The target is the helix-turn-helix type 11 domain-containing protein from Aliarcobacter cryaerophilus.

Target sequence: MEHDKLATRLSLIIYKLNQGERLTIESLAHEFGVSRRTIERDMARFSYFDIKKEGKEFFLDEIAVGKLNFDDIKNFAIFSGIKSLFPSLTNQFLK

Starting nanobody binder, numbered sequentially along the chain: QVQLVQSGGGLVQAGGSLRLSCAASVRISNIYAMGWYRQAPGKQRELVADIFPFGLIDYADSGKGRFTISRDNAKNTVYLQMNRLKPEDTAVYYCHAEAFDFDGSEAWGQGTQVTVSS

Predicted complex (target, then binder):
């Protein structure tokens, strides 16, 4: 149950970033009903990706927007220690 | 296995300052977050400050405006500068780290006593 919530949240954040959305800790904490600390931990995992920050906004580097592929998600899952959640992340992220 | 070695602490009068240091035994690039917790006698351990990648910092209300956390990645070390200390800041202060290799686990320093006299 907790792993399902984690996988879903990470997948949706990755999806938003790959769409070019600019995200804040506050907006994500509100959307998912979790603490700021929980979102800060999520964003720490995303240090694997080329994430930029301007002020309070996080976003994927423009050159990478829309270009995350299967290997990127697989390597992210390995780097983040959540390889067991890999199928769920892939199904939700890749269309 | 991550080892966290703390230094600093001690006895100080109210209004004084202390700087705590915590060095990690492994490369900081494997650590999501580092920070400080404290535990006063008869109370639960509580967050004081965390520092995350991208310059994100989370301060507990009790120390906000008085405490400053910083990290030196080259030395794998996190610092807590505590200014305008109050008797209610008296506690054992623990360094904390969380990384991928912990599998949802955490590493703690040995603890250092901070005592603020009135």
């Amino acid at each position: 149950m907790e792993h399902d919530k984690l996988a879903t949240r990470l997948s949706l954040i990755i999806y938003k970033l790959n769409q070019g959305e600019r995200l804040t800790i506050e907006s994500l904490a509100h959307e998912f009903g979790v603490s700021r600390r929980t979102i800060e931990r999520d964003m720490a995992r995303f240090s694997y990706f080329d994430i930029k920050k301007e002020g309070k906004e996080f976003f994927l580097d423009e050159i990478a927007v829309g270009k995350l592929n299967f290997d990127d998600i697989k390597n992210f899952a390995i780097f983040s220690g959540i390889k067991s959640l890999f199928p769920s992340l892939t199904n939700q992220f890749l269309k | 296995q991550v080892q966290l070695v703390q230094s600093g602490g001690g006895l100080v009068q109210a209004g004084g300052s202390l700087r705590l240091s915590c060095a990690a035994s492994v490369r900081i690039s494997n650590i999501y977050a580092m920070g400080w917790y404290r535990q006063a006698p008869g109370k639960q351990r509580e967050l004081v400050a965390d520092i995350f990648p991208f310059g994100l910092i989370d301060y507990a209300d009790s120390g906000k405006g008085r405490f400053t956390i910083s990290r030196d990645n080259a030395k794998n070390t996190v610092y807590l500068q505590m200014n305008r200390l109050k008797p209610e800041d008296t506690a054992v202060y623990y360094c904390h780290a969380e990384a991928f290799d912990f599998d949802g686990s955490e590493a703690w320093g040995q603890g250092t006593q901070v005592t603020v006299s009135s």

All structures and effects described here are predicted, and none rests on a binding measurement.

F52M + D58H, when placed in the starting binder, favorably shifts predicted binding. In CDR2, F52 lies against target E40 and R41, whereas M52 lies against R37 and E40. D58 holds a negative charge near the target's acidic E40, while H58 only grazes R37. Relief of that repulsion plausibly contributes, outweighing the loss of a hydrogen bond from binder Y37 to target R37. Both replacements are kept.

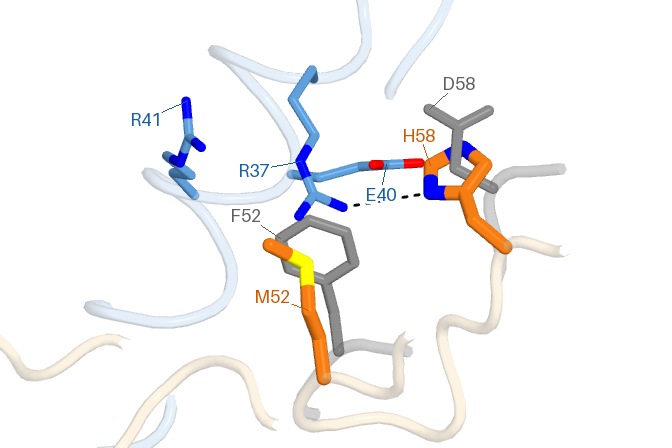
F52M + D58H beside target R37, E40 and R41, with old side chains in gray, new ones in orange and target residues in blue. In every panel, a dashed line is a polar contact in that particular model; a bond that most other predictions lack is treated as absent in the text.

Once Y32L + L56I + F100M is considered, binding is expected to increase relative to the best design so far. In CDR1, Y32 rests on target A44, and L32 extends that contact to R41 and R45. I56 retains target E40 but gives up F58. In CDR3, M100 leaves target A44 and F79, stays against R45 and S80, and adds a backbone hydrogen bond to R45. Aliphatic side chains may fit better along the arginines' hydrocarbon stems. All three are carried forward.

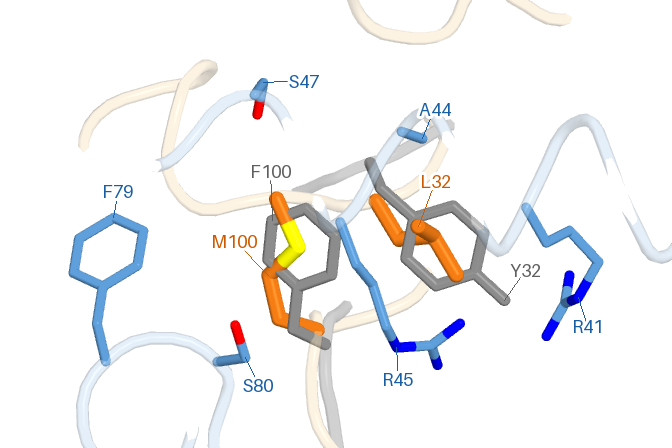
F100M + Y32L with target R41, A44, R45, F79 and S80.

In the P53G + M100Y design, the predicted interaction is greatly weakened. Binder P53 ordinarily sits on target A44 and S47, and M100 on R45 and S80, but the variant cannot be placed reliably on the target. Glycine may loosen CDR2, or tyrosine may fit poorly. The pair is discarded.

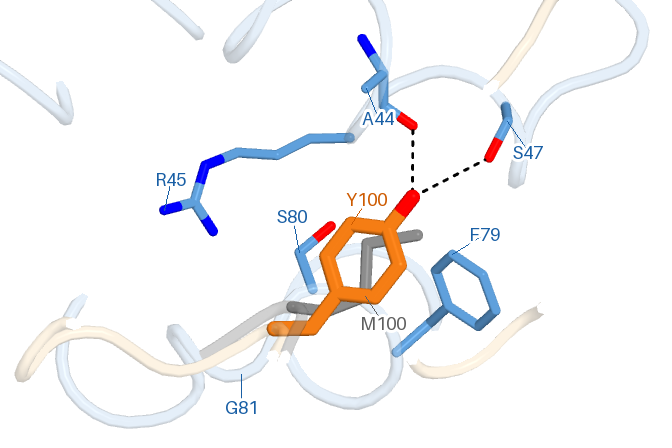
M100Y with target A44, R45 and S80.

Consider M52P + F102M. It badly hurts predicted binding and is rejected. Binder M52 lies along the target helix from R37 to A44, while F102 meets L6, L10, R45, I82 and L85. No dependable model of the new complex emerges, so any explanation is tentative, but proline removes a backbone NH and could distort CDR2.

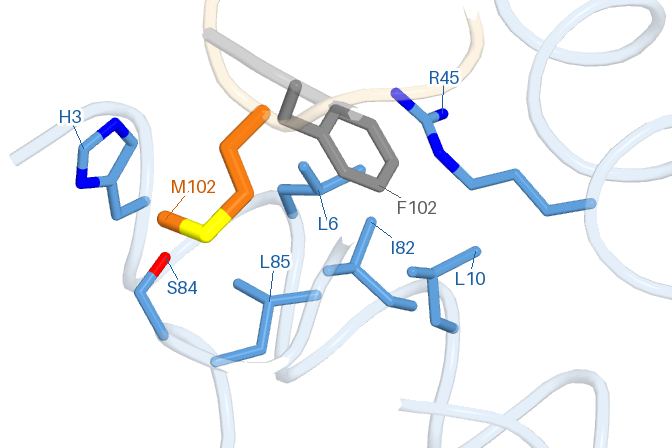
F102M with target L6, L10, R45, I82 and L85.

Taken together, N30D + F54V + F102Y appears to disfavor binding strongly in the model. Binder position 30 only brushes target F79 in either form. F54 covers target M43, F46, S47, I51 and F58, whereas the shorter valine picks up A44 but misses F46 and I51. Y102 contacts target H3, L6 and I82, losing L10, R45 and L85. Reduced nonpolar burial in both loops is a likely cause, and the set is dropped.

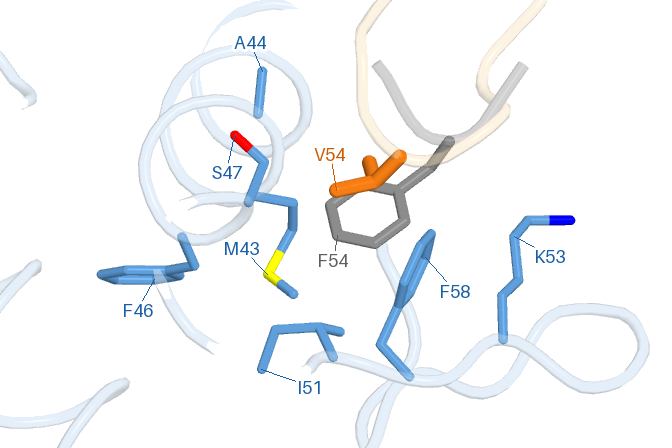
F54V with target M43, F46, S47, I51 and F58.

D50A + P53I + E98Y, when placed in the best design so far, shifts predicted binding very unfavorably. Binder D50 and E98 form salt bridges with target R37 and R41, respectively, and neither new side chain can supply that charge. The proline against target A44 and S47 goes too. The binding geometry becomes too uncertain to apportion blame, and none is retained.

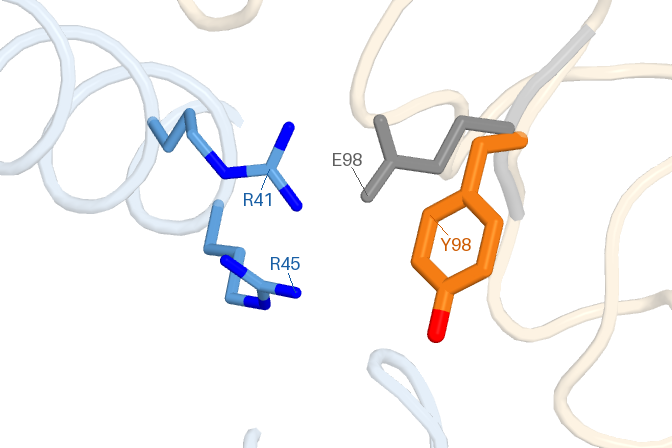
E98Y with target R41 and R45, the variant overlaid on the earlier design's pose.

With F54Y + M100V, binding is expected to decrease, so the pair is set aside. Binder Y54 hydrogen-bonds to the backbone of target F46 and reaches K53, but loses M43. V100 keeps target S80 while surrendering both the packing and the backbone hydrogen bond with R45. The new polar contact apparently cannot offset these losses.

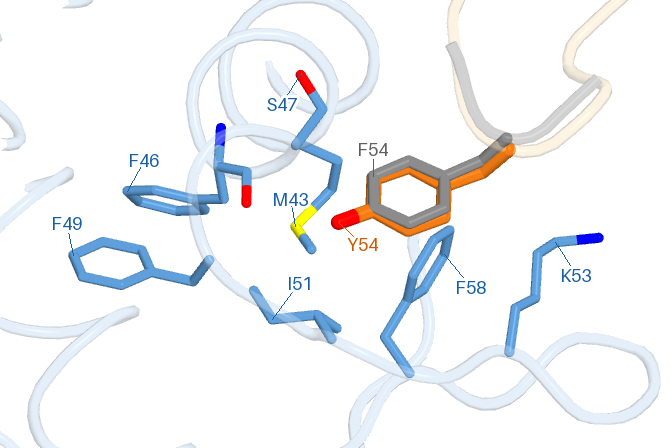
F54Y with target M43, F46, I51, K53 and F58.

In the L32W + F102I design, the predicted interaction is strengthened. Binder W32 spreads over target R37, E40, R41 and A44, leaving R45. I102 holds target I82 and L85 and exchanges L6, L10 and R45 for H3, so an aromatic ring seems unnecessary here. Binder H58 also gains a hydrogen bond to target E40, and E98 a salt bridge to R37, either of which may contribute. This becomes the best design so far.

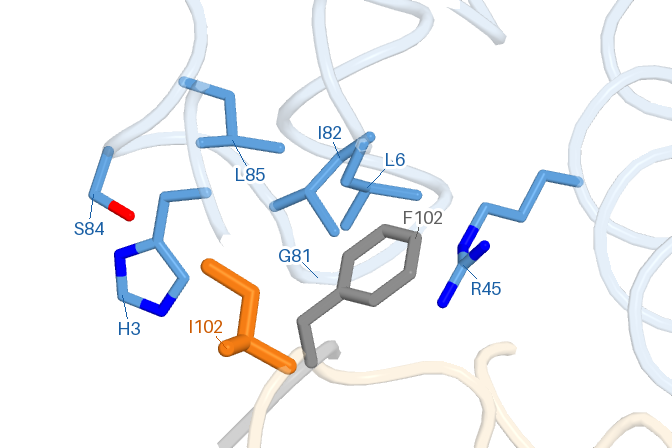
F102I with target H3, L6, R45, I82 and L85.

Now take W32L + D101N + D103N. It helps predicted binding and is adopted. Leucine returns to binder position 32, against target A44 and R45. D101 only skims target R45, S80 and G81, but N101 packs against S80 and hydrogen-bonds to the backbone of I78 and F79. Position 103 goes from no stable contact to a light touch on target G81. Unlike aspartate, asparagine can donate hydrogen bonds to the carbonyls typically exposed at a helix end, which may explain the gain despite binder M100 losing its hydrogen bond to target R45.

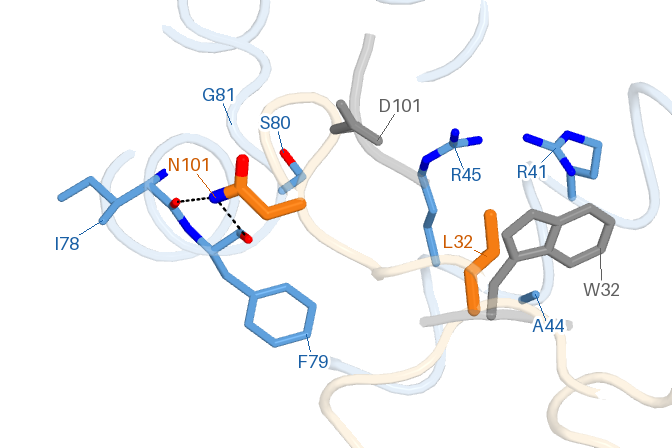
W32L + D101N with target A44, R45, I78, F79 and S80.

As a pair, P53M + F54L appears to disfavor binding severely in the model and is not kept. Binder P53 rests on target A44 and S47, while F54 now fills a site lined by M43, A44, F46, S47, I51, K53 and F58 and makes a backbone hydrogen bond to K53. The variant has no trustworthy bound arrangement, perhaps because the loop loses its rigid residue and its large ring together.

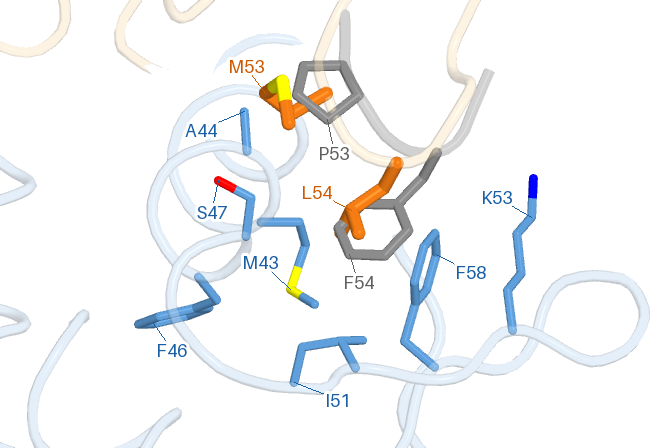
F54L + P53M with target A44, F46, S47, I51 and F58.

I28L + I57T + N103D, introduced into the best design so far, unfavorably shifts predicted binding. Binder positions 28 and 57 make no lasting target contact before or after, and 103 still just grazes target G81. Yet binder N101 loses its hydrogen bonds to target I78 and F79, and F54 its bond to K53. The effect seems indirect, and the local contacts do not explain it. The set is rejected.

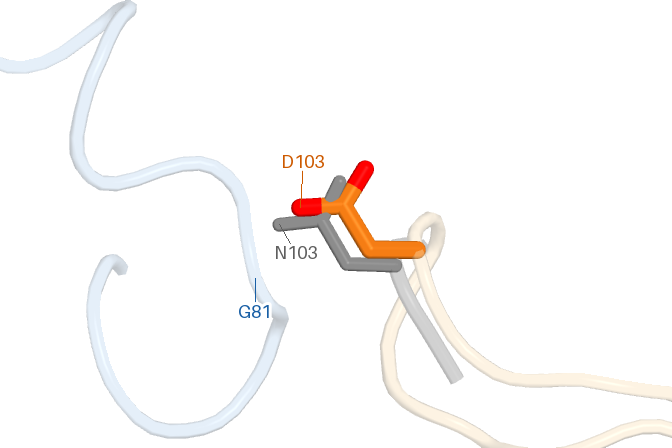
N103D beside target G81.

Once I102D + N103I is introduced, binding is expected to fall sharply. Binder I102 nestles against target H3, G81 and I82, with a main-chain hydrogen bond to S80. D102 only brushes I78 and G81, and I103 makes no persistent contact. A carboxylate is probably ill suited to this partly nonpolar surface. Both replacements are discarded.

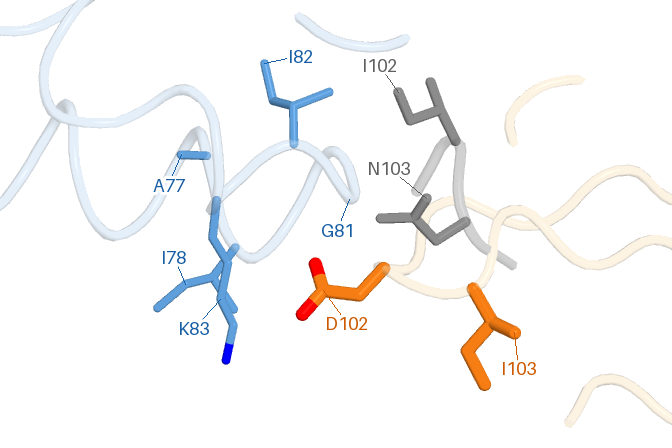
I102D + N103I with target I78, G81 and I82, the old binder overlaid on the new pose.

In the A33V + A99P design, the predicted interaction is strengthened. Neither binder alanine has a stable target contact; V33 just reaches target R37 and R41, and P99 remains clear of the target. Contacts do little to explain the gain, though proline might preorganize CDR3. Both are carried forward.

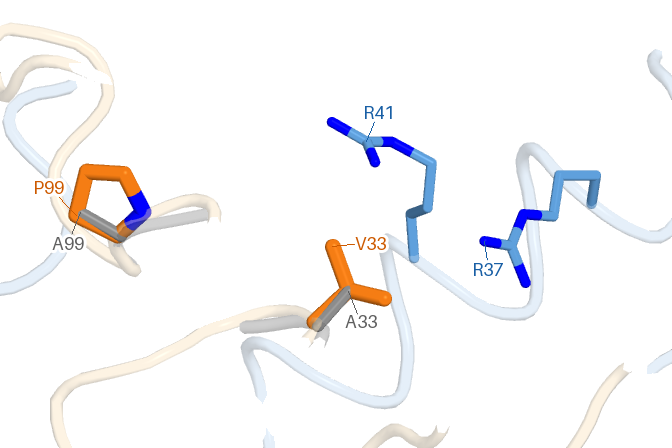
A33V + A99P with target R37 and R41.

Next comes L32Y + D50E + F54L. It hurts predicted binding and is dropped. Binder Y32 loses leucine's contacts with target A44 and R45. L54 retains target M43, S47, I51 and F58 but relinquishes A44, F46 and K53. E50 forms salt bridges with both target R37 and R41, where D50 reaches only R37, but this apparently does not repay the lost packing.

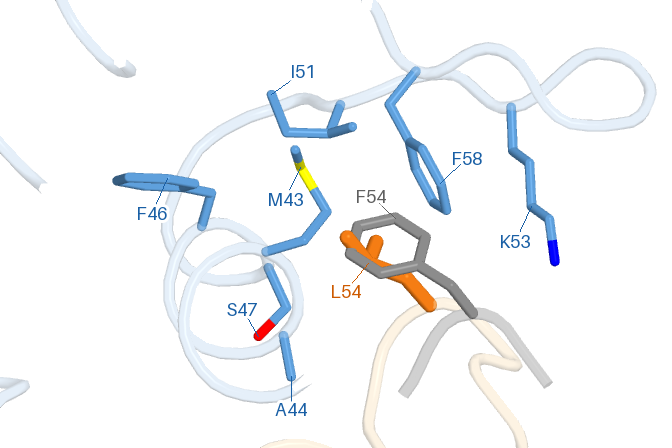
F54L with target M43, A44, F46, I51, K53 and F58.

Taken together, D50Y + N101R appears to disfavor binding in the model. Binder Y50 trades the salt bridge with target R37 for packing against it and hydrogen bonds to R37 and E40, while binder M52 loses contact with R37. R101 reproduces asparagine's contacts with target I78, F79 and S80. The lost charge pair is thus the likelier cause, although it is not tested alone. Neither is kept.

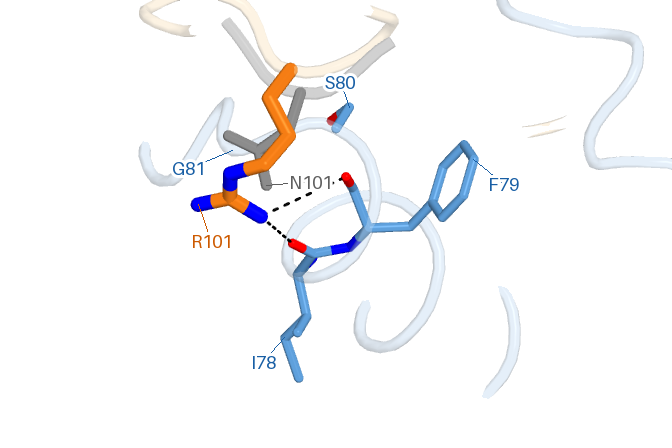
N101R with target I78, F79 and S80.

E98D + I102V, when placed in the best design so far, leaves predicted binding about where it was. Binder D98 preserves the salt bridge to target R41, and V102 preserves the packing on H3, G81 and I82 and the main-chain bond to S80. Both positions seem to tolerate shortening when their chemistry is conserved. With no clear gain, E98 and I102 stay.

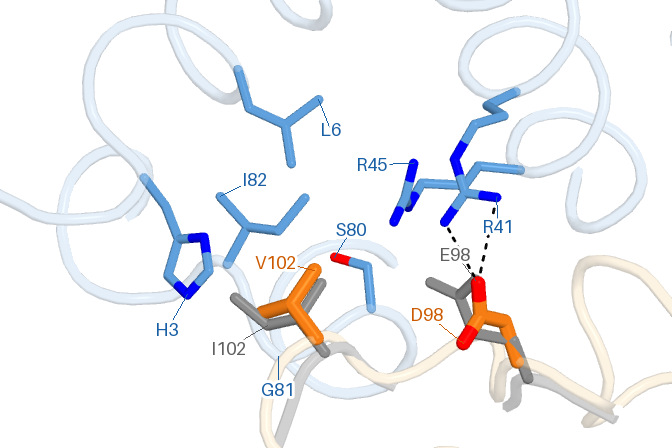
I102V + E98D with target H3, R41, S80, G81 and I82.

With F54Y + I56P, binding is expected to decrease greatly. Binder Y54 hydrogen-bonds to the backbone of target I51 but loses F46 and the backbone bond to K53. P56 contacts target E40 just as isoleucine does, while binder P53 slips off S47. The hydroxyl or the added proline may displace CDR2, and the pair is rejected.

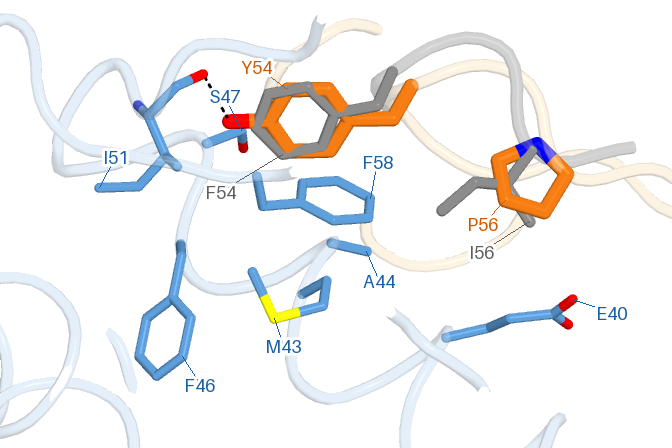
F54Y + I56P with target E40, M43, F46, I51 and F58.

The best design overall is therefore the one completed by A33V + A99P. Relative to the start it carries Y32L + A33V + F52M + L56I + D58H + A99P + F100M + D101N + F102I + D103N. Its interface is modelled with confidence, and its predicted binding is far better.

Final sequence: QVQLVQSGGGLVQAGGSLRLSCAASVRISNILVMGWYRQAPGKQRELVADIMPFGIIHYADSGKGRFTISRDNAKNTVYLQMNRLKPEDTAVYYCHAEPMNINGSEAWGQGTQVTVSS

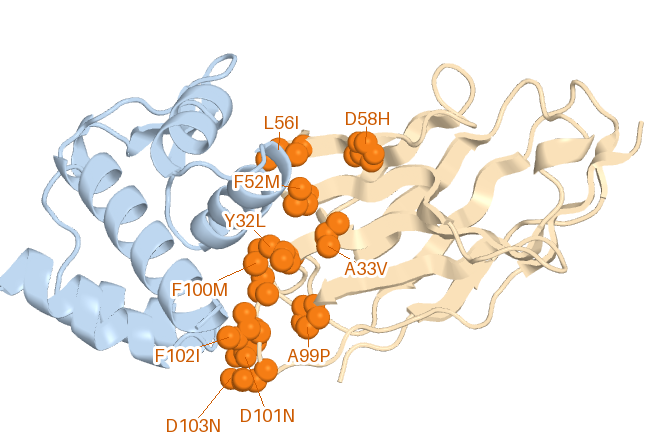
The final complex, with the target in pale blue, the binder in pale orange and side chains that differ from the start as orange spheres.

For this target, the predictions favor acidic residues at binder positions 50 and 98, facing target R37 and R41, and aliphatic side chains at 32, 52, 56 and 100 along the helix from R37 to R45. They favor proline at 53 and phenylalanine at 54, which fills the site between that helix and target I51, K53 and F58. Near target I78 to I82, they favor a hydrogen-bond donor at binder 101, isoleucine or valine at 102, and asparagine at 103, which in the final model bonds to the backbone of target G81. V33 and P99 accompany a gain with little direct contact.

Because the replacements come in groups, each preference is an inference. The predictions argue against an acid at binder 58 near target E40, acids at 101 to 103, removing the charge at 50 or 98, proline at 52 or 56, and disturbing the binder's P53 and F54.